# Pairing a minibinder with the edge of a bacterial DNA-binding protein

How does one protein take hold of another's exposed β-strand? Backbone hydrogen bonds can align the two chains, but water offers hydrogen bonds too, and the side chains must suit whatever lies alongside. Here that includes both oily and charged groups. Our target comes from a bacterial DNA-binding protein, and our binder has 84 residues.

Target: MYMLNAFSANMLAEFPVSVRFTEISATTMAELAQESVSAVGHADTAALFSTILGVKVPCNRVSVTLKSGENALLGQYSGPRLPEGATTLPEGASIKWVLVNVF

Starting binder: DDDEEIEYLEMTEPIEDDIEIVFNVFATYSEDDDTIYYSLSASLEKGNTTYVIFYNLEAKADDAYELLDIISKNALEHFKKILN

The two are predicted to dock like this:
């Protein structure tokens, strides 16, 4: 199961397809992410996710394809551009933790 | 890219009190094969969950209206099942 920092319909293998996006707590995300493989393609974002979740989320730029029956983890960052080397949320920033289920 | 015509449309349709279906339509036209390519989604939010159907379709320009009507009906039927 991949850890994502962005979702795009280009990741979907076939159409039409139903996807369910469920917002979950950082605690639940941290539990799920322990067995995940990172697809977070920016080092600053990967470091931020690792700090907040307390789990290792390495930077790993890979292409992800999701098929029916597969799931993914998603961290959606909102806020100002991350400062170089940032490991904590900037003021006014947030992350939405999302479970992605593909049917 | 910039040479293709891209049209974006967002529409909403109520399904219950305070709940609506949101349609997002991206359409590009290819002159080479006289075909419209649709990247389309229909979504519904309920609680902490968003349900989305993604479509990726093609149609001749003459058939586009009928296709969009069929997709709207399909999405409505799908989301009615989720709410029940």
């Amino acid at each position: 199961m991949y850890m994502l920092n962005a979702f795009s319909a280009n990741m979907l293998a076939e159409f039409p397809v139903s996807v369910r996006f469920t917002e979950i707590s950082a605690t639940t995300m941290a539990e799920l992410a322990q067995e995940s493989v990172s697809a977070v393609g920016h080092a600053d974002t990967a470091a931020l996710f690792s700090t907040i979740l307390g789990v290792k989320v390495p930077c790993n730029r890979v292409s992800v394809t999701l098929k029916s029956g597969e799931n993914a983890l998603l961290g959606q960052y909102s806020g100002p551009r991350l400062p170089e080397g940032a490991t904590t949320l900037p003021e006014g920033a947030s992350i939405k933790w999302v479970l992605v289920n593909v049917f | 890219d910039d040479d293709e015509e891209i049209e974006y449309l967002e529409m909403t349709e109520p399904i219950e009190d305070d709940i609506e279906i949101v349609f997002n339509v991206f359409a590009t036209y290819s002159e080479d094969d006289d075909t419209i390519y649709y990247s389309l989604s229909a979504s519904l939010e309920k609680g902490n969950t968003t349900y989305v159907i993604f479509y990726n379709l093609e149609a001749k320009a003459d058939d586009a209206y009928e296709l969009l009507d069929i997709i709207s009906k399909n999405a409505l039927e799908h989301f009615k099942k989720i709410l029940n």

The binder's fourth strand pairs with the target strand running from V17 to E23. Beside it lie the target's F7, A9, N10, L12, F15 and P16. All structures and outcomes here are computed, and none has been checked by experiment. Each candidate is made from the current lead, initially the starting binder, and compared with it. Edits always name binder residues.

## T50I, Y51W, F54I and Y55E

Binder T50 pairs its backbone with target F21, Y51 rests against target R20, F54 sits among the target's hydrophobic residues, and Y55 covers target P16. A colleague expects T50I, Y51W, F54I and Y55E together to weaken binding. Do you agree?

The prediction agrees, by a large margin. No reliable bound arrangement emerges, so we cannot read new contacts or blame any single edit.

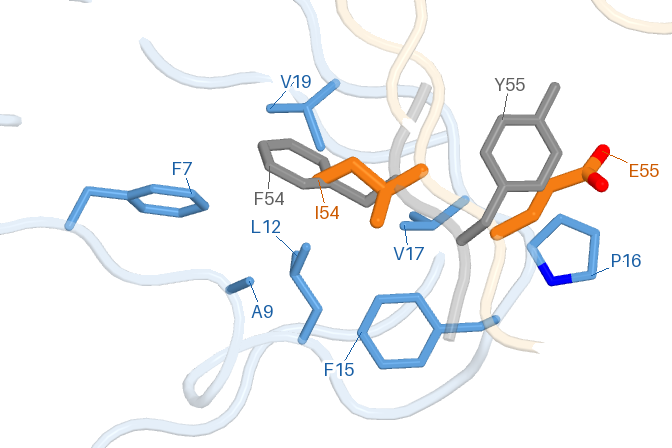
F54I and Y55E near target F7, A9, L12, F15, P16, V17 and V19, with old side chains gray, new ones orange and target residues blue. Only one of the repeated predictions is pictured each time, with dashes for its possible hydrogen bonds; the text follows the consensus of the predictions, so the two can differ.

## M11L, Y29R, N56R and E77D

Binder N56 lies against target F15, while M11, Y29 and E77 make no lasting target contact. With M11L, Y29R, N56R and E77D, would you predict a stronger or weaker binder?

Neither: predicted binding is comparable. R56 keeps the F15 contact and adds a hydrogen bond to target N10, while the other positions stay out of contact. An extra bond need not pay, perhaps because a flexible arginine gives up freedom and water to form it.

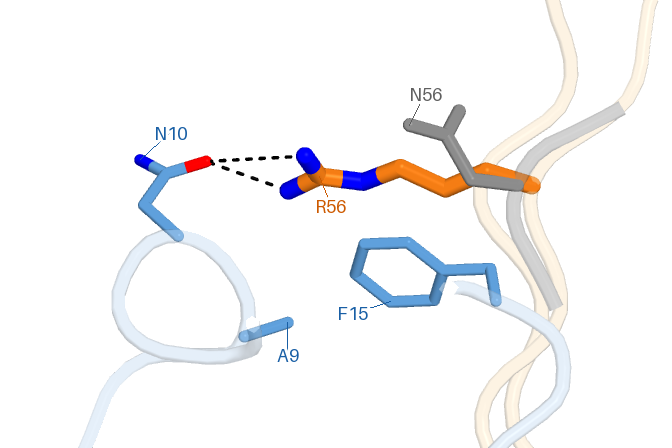
N56R with target A9, N10 and F15.

## E77D

E77 sits in the binder's helix, with no steady hold on the target. What affinity change is expected from E77D alone?

None to speak of is predicted. Aspartate keeps the charge, shortens the side chain and likewise stays off the interface.

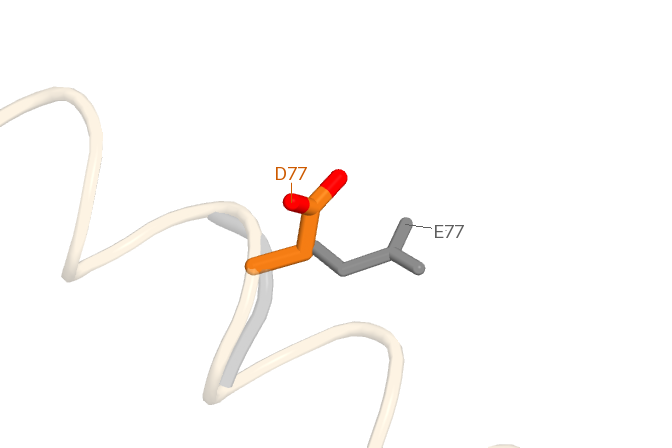
E77D, with no target residue near enough to draw.

## Y55V

Binder Y55 lays its ring against target P16. Is the Y55V variant predicted to bind more tightly than the current lead?

No; predicted binding is far weaker. Valine only grazes target F15 and P16. It suits a β-strand, but probably cannot replace the broad aromatic face that stacks so well against proline.

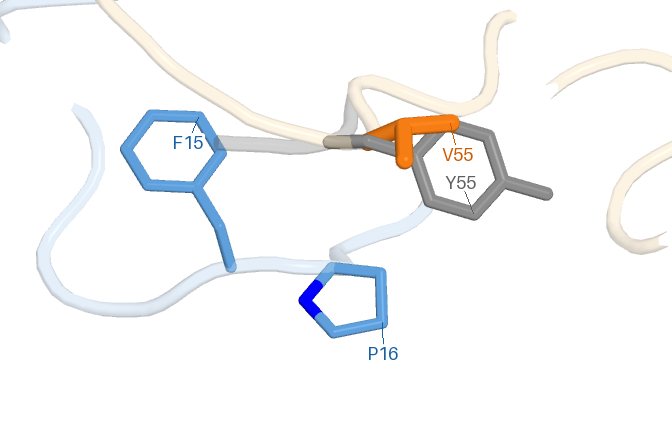
Y55V with target F15 and P16.

## I19Y

I19, on the binder's second strand, has no regular target contact. Is my colleague right to expect poorer binding from I19Y?

No, it is predicted to bind more strongly, and I19Y enters the current lead. The tyrosine makes no steady target contact either, so the contacts do not explain the gain. An effect on the binder's own sheet is one possibility.

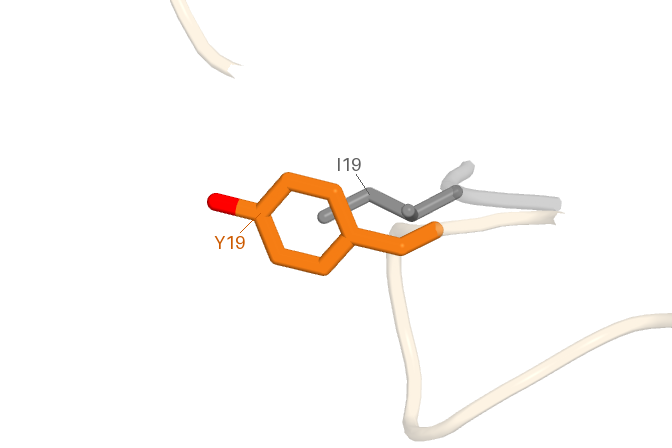
I19Y, with no target residue in drawing range.

## N48S

Binder N48, in the loop before the pairing strand, bonds to target E23 backbone to backbone, and its side chain also hydrogen-bonds to E23's backbone. Would you expect N48S to make a stronger or weaker binder?

Weaker, in the prediction. Serine preserves the backbone pairing but loses the side-chain bond, probably because its hydroxyl cannot reach as far as the amide.

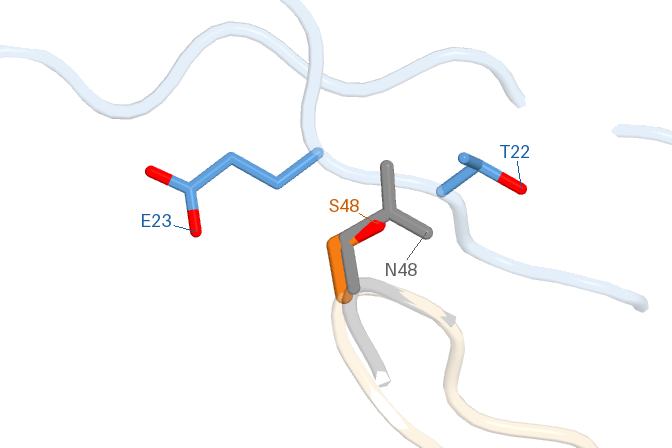
N48S with target T22 and E23.

## F54L

Binder F54 nestles among target F7, A9, L12, F15, V19 and F21, while its backbone bonds to target V17. What should F54L do to affinity?

A decrease is predicted. Leucine keeps the backbone bond and touches target L12, F15, V17 and V19, but loses F7, A9 and F21. Being hydrophobic seems insufficient without the ring's reach.

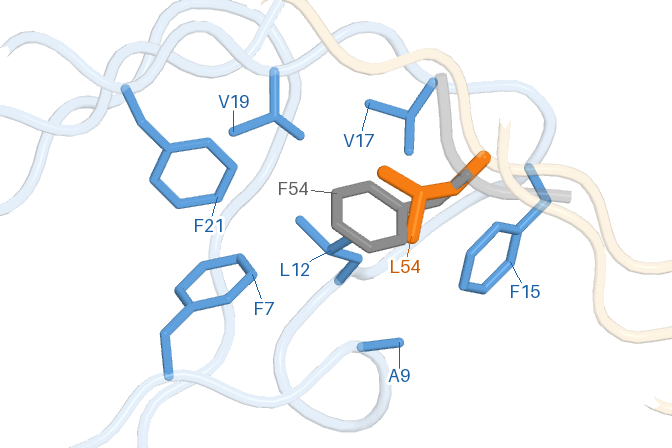
F54L amid target F7, A9, L12, F15, V17, V19 and F21.

## F54V

Now give that same ring's place in the hydrophobic pocket to valine. Does F54V bind more tightly in the model than the current lead?

No; modelled binding is much weaker. The backbone bond survives, but the side chain reaches only target L12 and F15, presumably leaving much of the pocket unfilled.

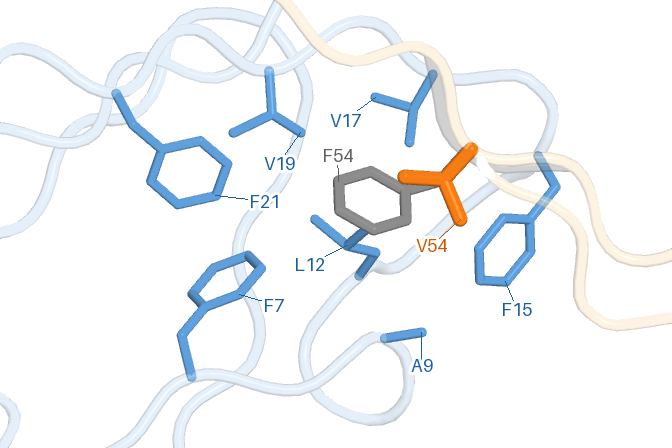
F54V amid target F7, A9, L12, F15, V17, V19 and F21.

## N56W

Binder N56 touches target F15. My colleague suspects that N56W will bind more poorly. What do you think?

No, predicted binding is comparable. Tryptophan also lies against F15 and finds no new partner, which suggests that this position accepts bulk without rewarding it.

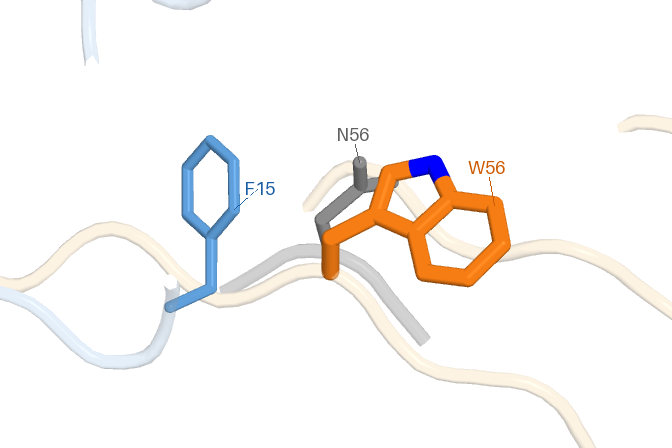
N56W beside target F15.

## F54I

Return to binder F54, whose ring spans the pocket from target F7 to F21. Would you predict that F54I alone makes a stronger or weaker binder?

Far weaker, by prediction. Isoleucine retains the backbone bond to target V17, but its side chain touches only F15. Leucine has the same atoms and fares less badly, so shape seems to matter: branching next to the backbone, as in valine too, may put bulk in the wrong place.

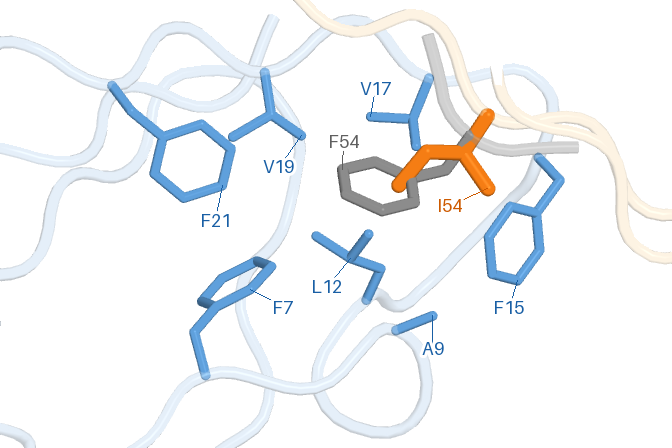
F54I amid target F7, A9, L12, F15, V17, V19 and F21.

## E16Q, D18G, V52T and N56R

Binder E16 and D18 are loop residues off the interface. V52 pairs with the backbone of target V19 and leans on target F21, and N56 meets target F15. What affinity change do you expect from E16Q, D18G, V52T and N56R?

Essentially none is computed. Threonine, shaped much like valine, preserves V52's contacts, and R56 again bonds to target N10. The loop positions remain uninvolved. The set is tolerated, although opposing effects could be cancelling.

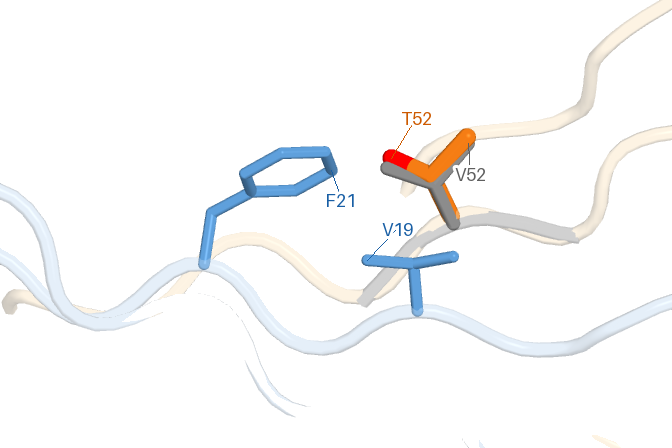
V52T with target V19 and F21.

## N48D, T49I, I53V and F54W

Binder N48 holds target E23, T49 rests on target R20, I53 brushes target P16, V17 and S18, and F54 fills the pocket. Do N48D, T49I, I53V and F54W together tighten predicted binding?

No; it is predicted to be weaker. W54 keeps phenylalanine's partners, I49 still meets R20, and V53 skims V17 and S18. D48 keeps the backbone pairing, but loses the side-chain bond and brings a negative charge close to E23. That makes it a plausible suspect, though this candidate cannot isolate it.

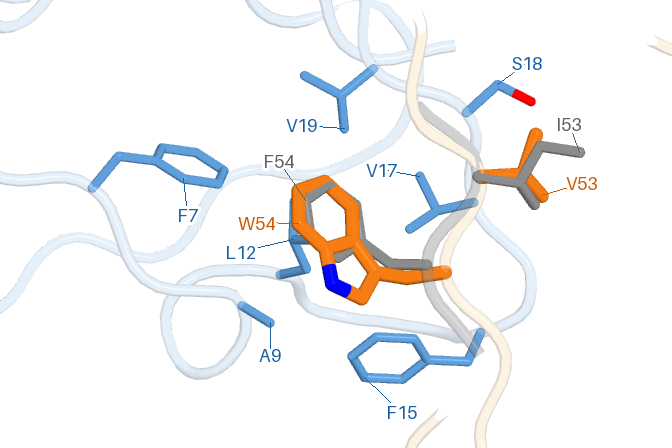
F54W and I53V with target F7, A9, L12, F15, V17, S18 and V19.

## T49M, T50G, Y51D and F54L

Binder T49 and Y51 both contact target R20, T50 pairs with target F21, and F54 occupies the pocket. My colleague expects poorer binding from T49M, T50G, Y51D and F54L. Is that so?

Yes, predicted binding is far poorer, and the model cannot place the binder with confidence. F54L is already unfavorable alone. Glycine may also loosen the strand, and aspartate removes a ring from R20, but their shares are unknown.

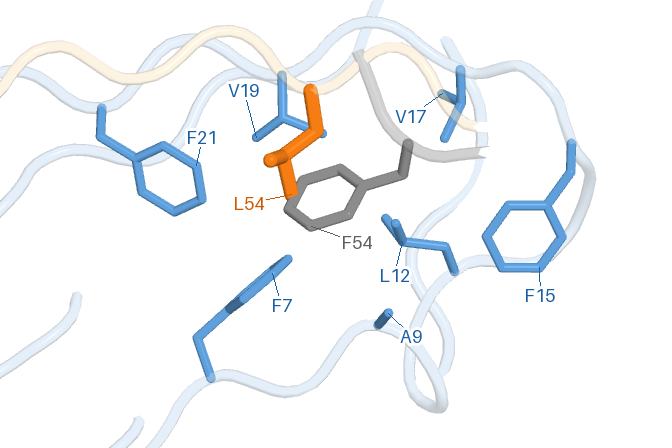
F54L, with the variant laid onto the earlier design's pose, amid target F7, A9, L12, F15, V17, V19 and F21.

## F54Y

F54Y adds a hydroxyl to the ring lodged among the target's hydrophobic residues. Would you expect a stronger or weaker binder?

Neither; the prediction is about the same. Tyrosine keeps the backbone bond and touches target F7, A9, L12, F15 and V19, though no longer F21. The flat ring appears to supply what the aliphatic replacements lack.

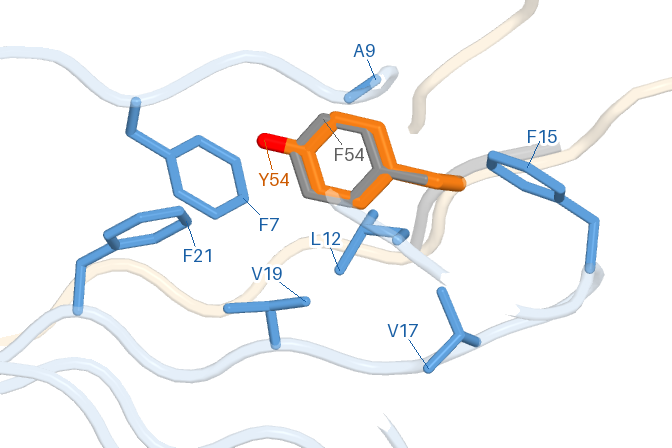
F54Y amid target F7, A9, L12, F15, V17, V19 and F21.

## T50P

Binder T50 meets target F21 through backbone hydrogen bonding. What is the expected affinity change for T50P?

A large predicted decrease, with no trustworthy bound structure. Proline has no backbone NH to donate and fits poorly within a β-strand, so it probably disrupts the pairing itself.

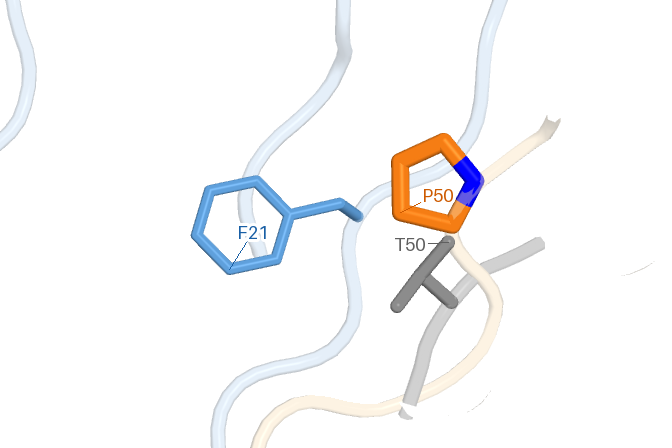
T50P beside target F21.

## N48D

Binder N48 grips the backbone of target E23 with both its own backbone and its amide. Is N48D alone predicted to bind more tightly than the current lead?

No; predicted binding is far weaker. The backbone pairing persists, and binder T49 gains a hydrogen bond to target T22, but the side-chain bond at 48 is gone. Aspartate cannot donate as asparagine does, and its charge may be unwelcome near E23, which could explain why it fares worse than serine. The contacts leave unclear why the earlier combination containing N48D suffers less.

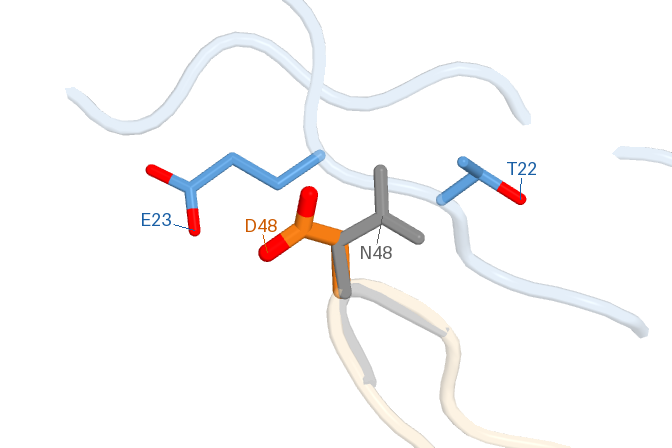
N48D with target T22 and E23.

## D1S, I6V, Y55W and N56R

Binder D1 and I6 have no steady target contact, Y55 covers target P16, and N56 touches target F15. My colleague thinks D1S, I6V, Y55W and N56R will weaken binding. Would you agree?

No, the prediction is stronger binding, and all these edits join I19Y in the current lead. W55 lies on P16, and R56 keeps F15 while bonding to target N10. S1 and V6 stay out of contact, and binder F54 loses touch with target F21. A broader ring over proline is an appealing explanation, since earlier sets containing N56R bring no gain, but no edit here is tested alone.

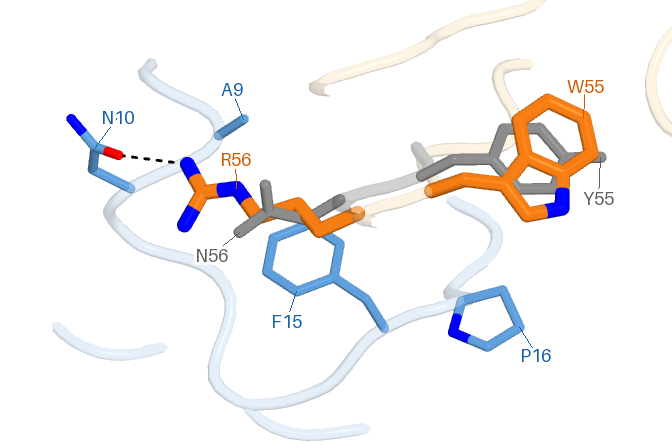
N56R and Y55W with target A9, N10, F15 and P16.

## D33S

D33 lies in a binder loop that does not engage the target. Would you predict D33S to be stronger or weaker?

Neither; computed binding is comparable. Serine also stays off the interface, so this charge seems dispensable. The current lead is unchanged.

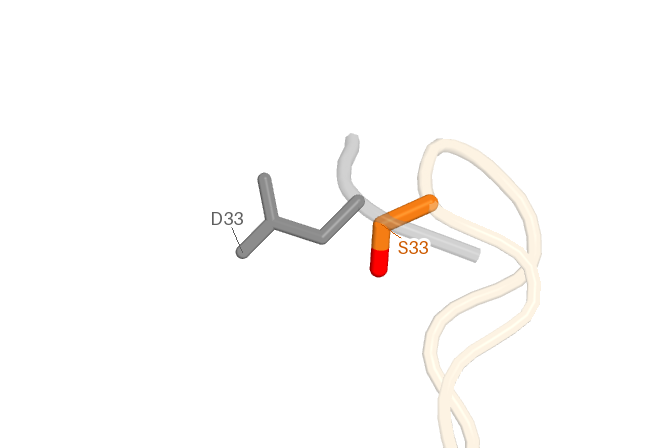
D33S, with no target residue close enough to show.

## I70L

Binder I70 belongs to the helix and makes no lasting target contact. What affinity change would you expect from I70L?

None of note is predicted. Leucine is similarly hydrophobic and equally uninvolved with the target, and the edit is not carried forward.

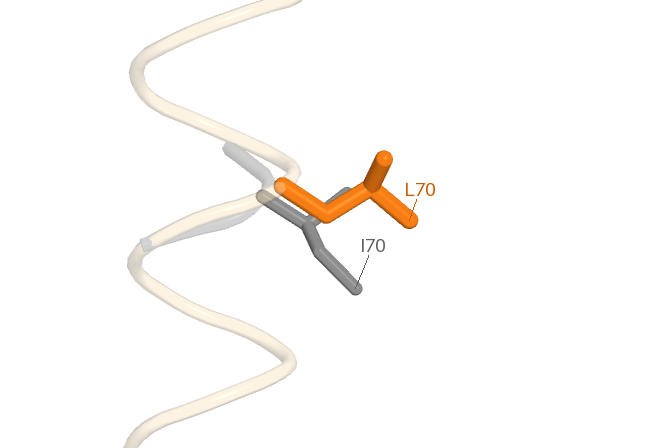
I70L, with no target residue near enough to appear.

## What this target wants from a binder

The best design carries D1S, I6V, I19Y, Y55W and N56R. It is predicted to bind better than the starting binder, with a confidently modelled interface.

Final binder: SDDEEVEYLEMTEPIEDDYEIVFNVFATYSEDDDTIYYSLSASLEKGNTTYVIFWRLEAKADDAYELLDIISKNALEHFKKILN

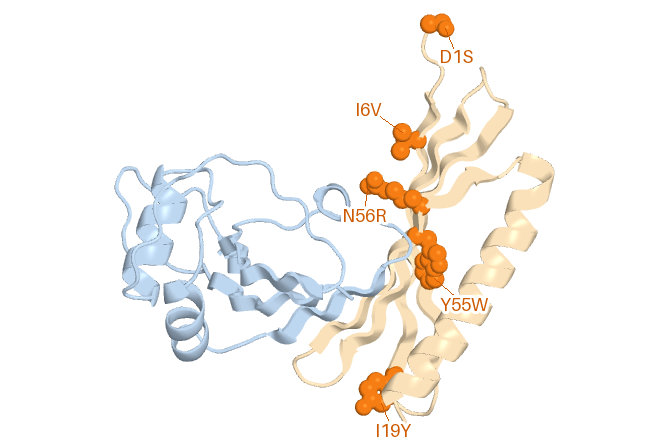
The final complex, with the target pale blue, the binder pale orange and side chains that differ from the start as orange spheres.

The predictions favor an unbroken pairing strand, with binder positions 48, 50, 52 and 54 bonded to the backbone of target E23, F21, V19 and V17. Along it, they favor asparagine at 48, whose amide adds a bond to E23, and phenylalanine or tyrosine at 54 to fill the hydrophobic pocket. Position 55 does best with an aromatic face over target P16, tyrosine or, in the best design, tryptophan.

Position 56 appears permissive, with arginine able to reach target N10, and 52 accepts threonine in place of valine within one combination. Binder T49 and Y51 remain against target R20, though neither is varied alone. Tyrosine at binder position 19 is favored for reasons the contacts do not reveal.

The predictions argue against proline at 50, serine and especially aspartate at 48, valine at 55, and leucine or, worse still, valine or isoleucine at 54.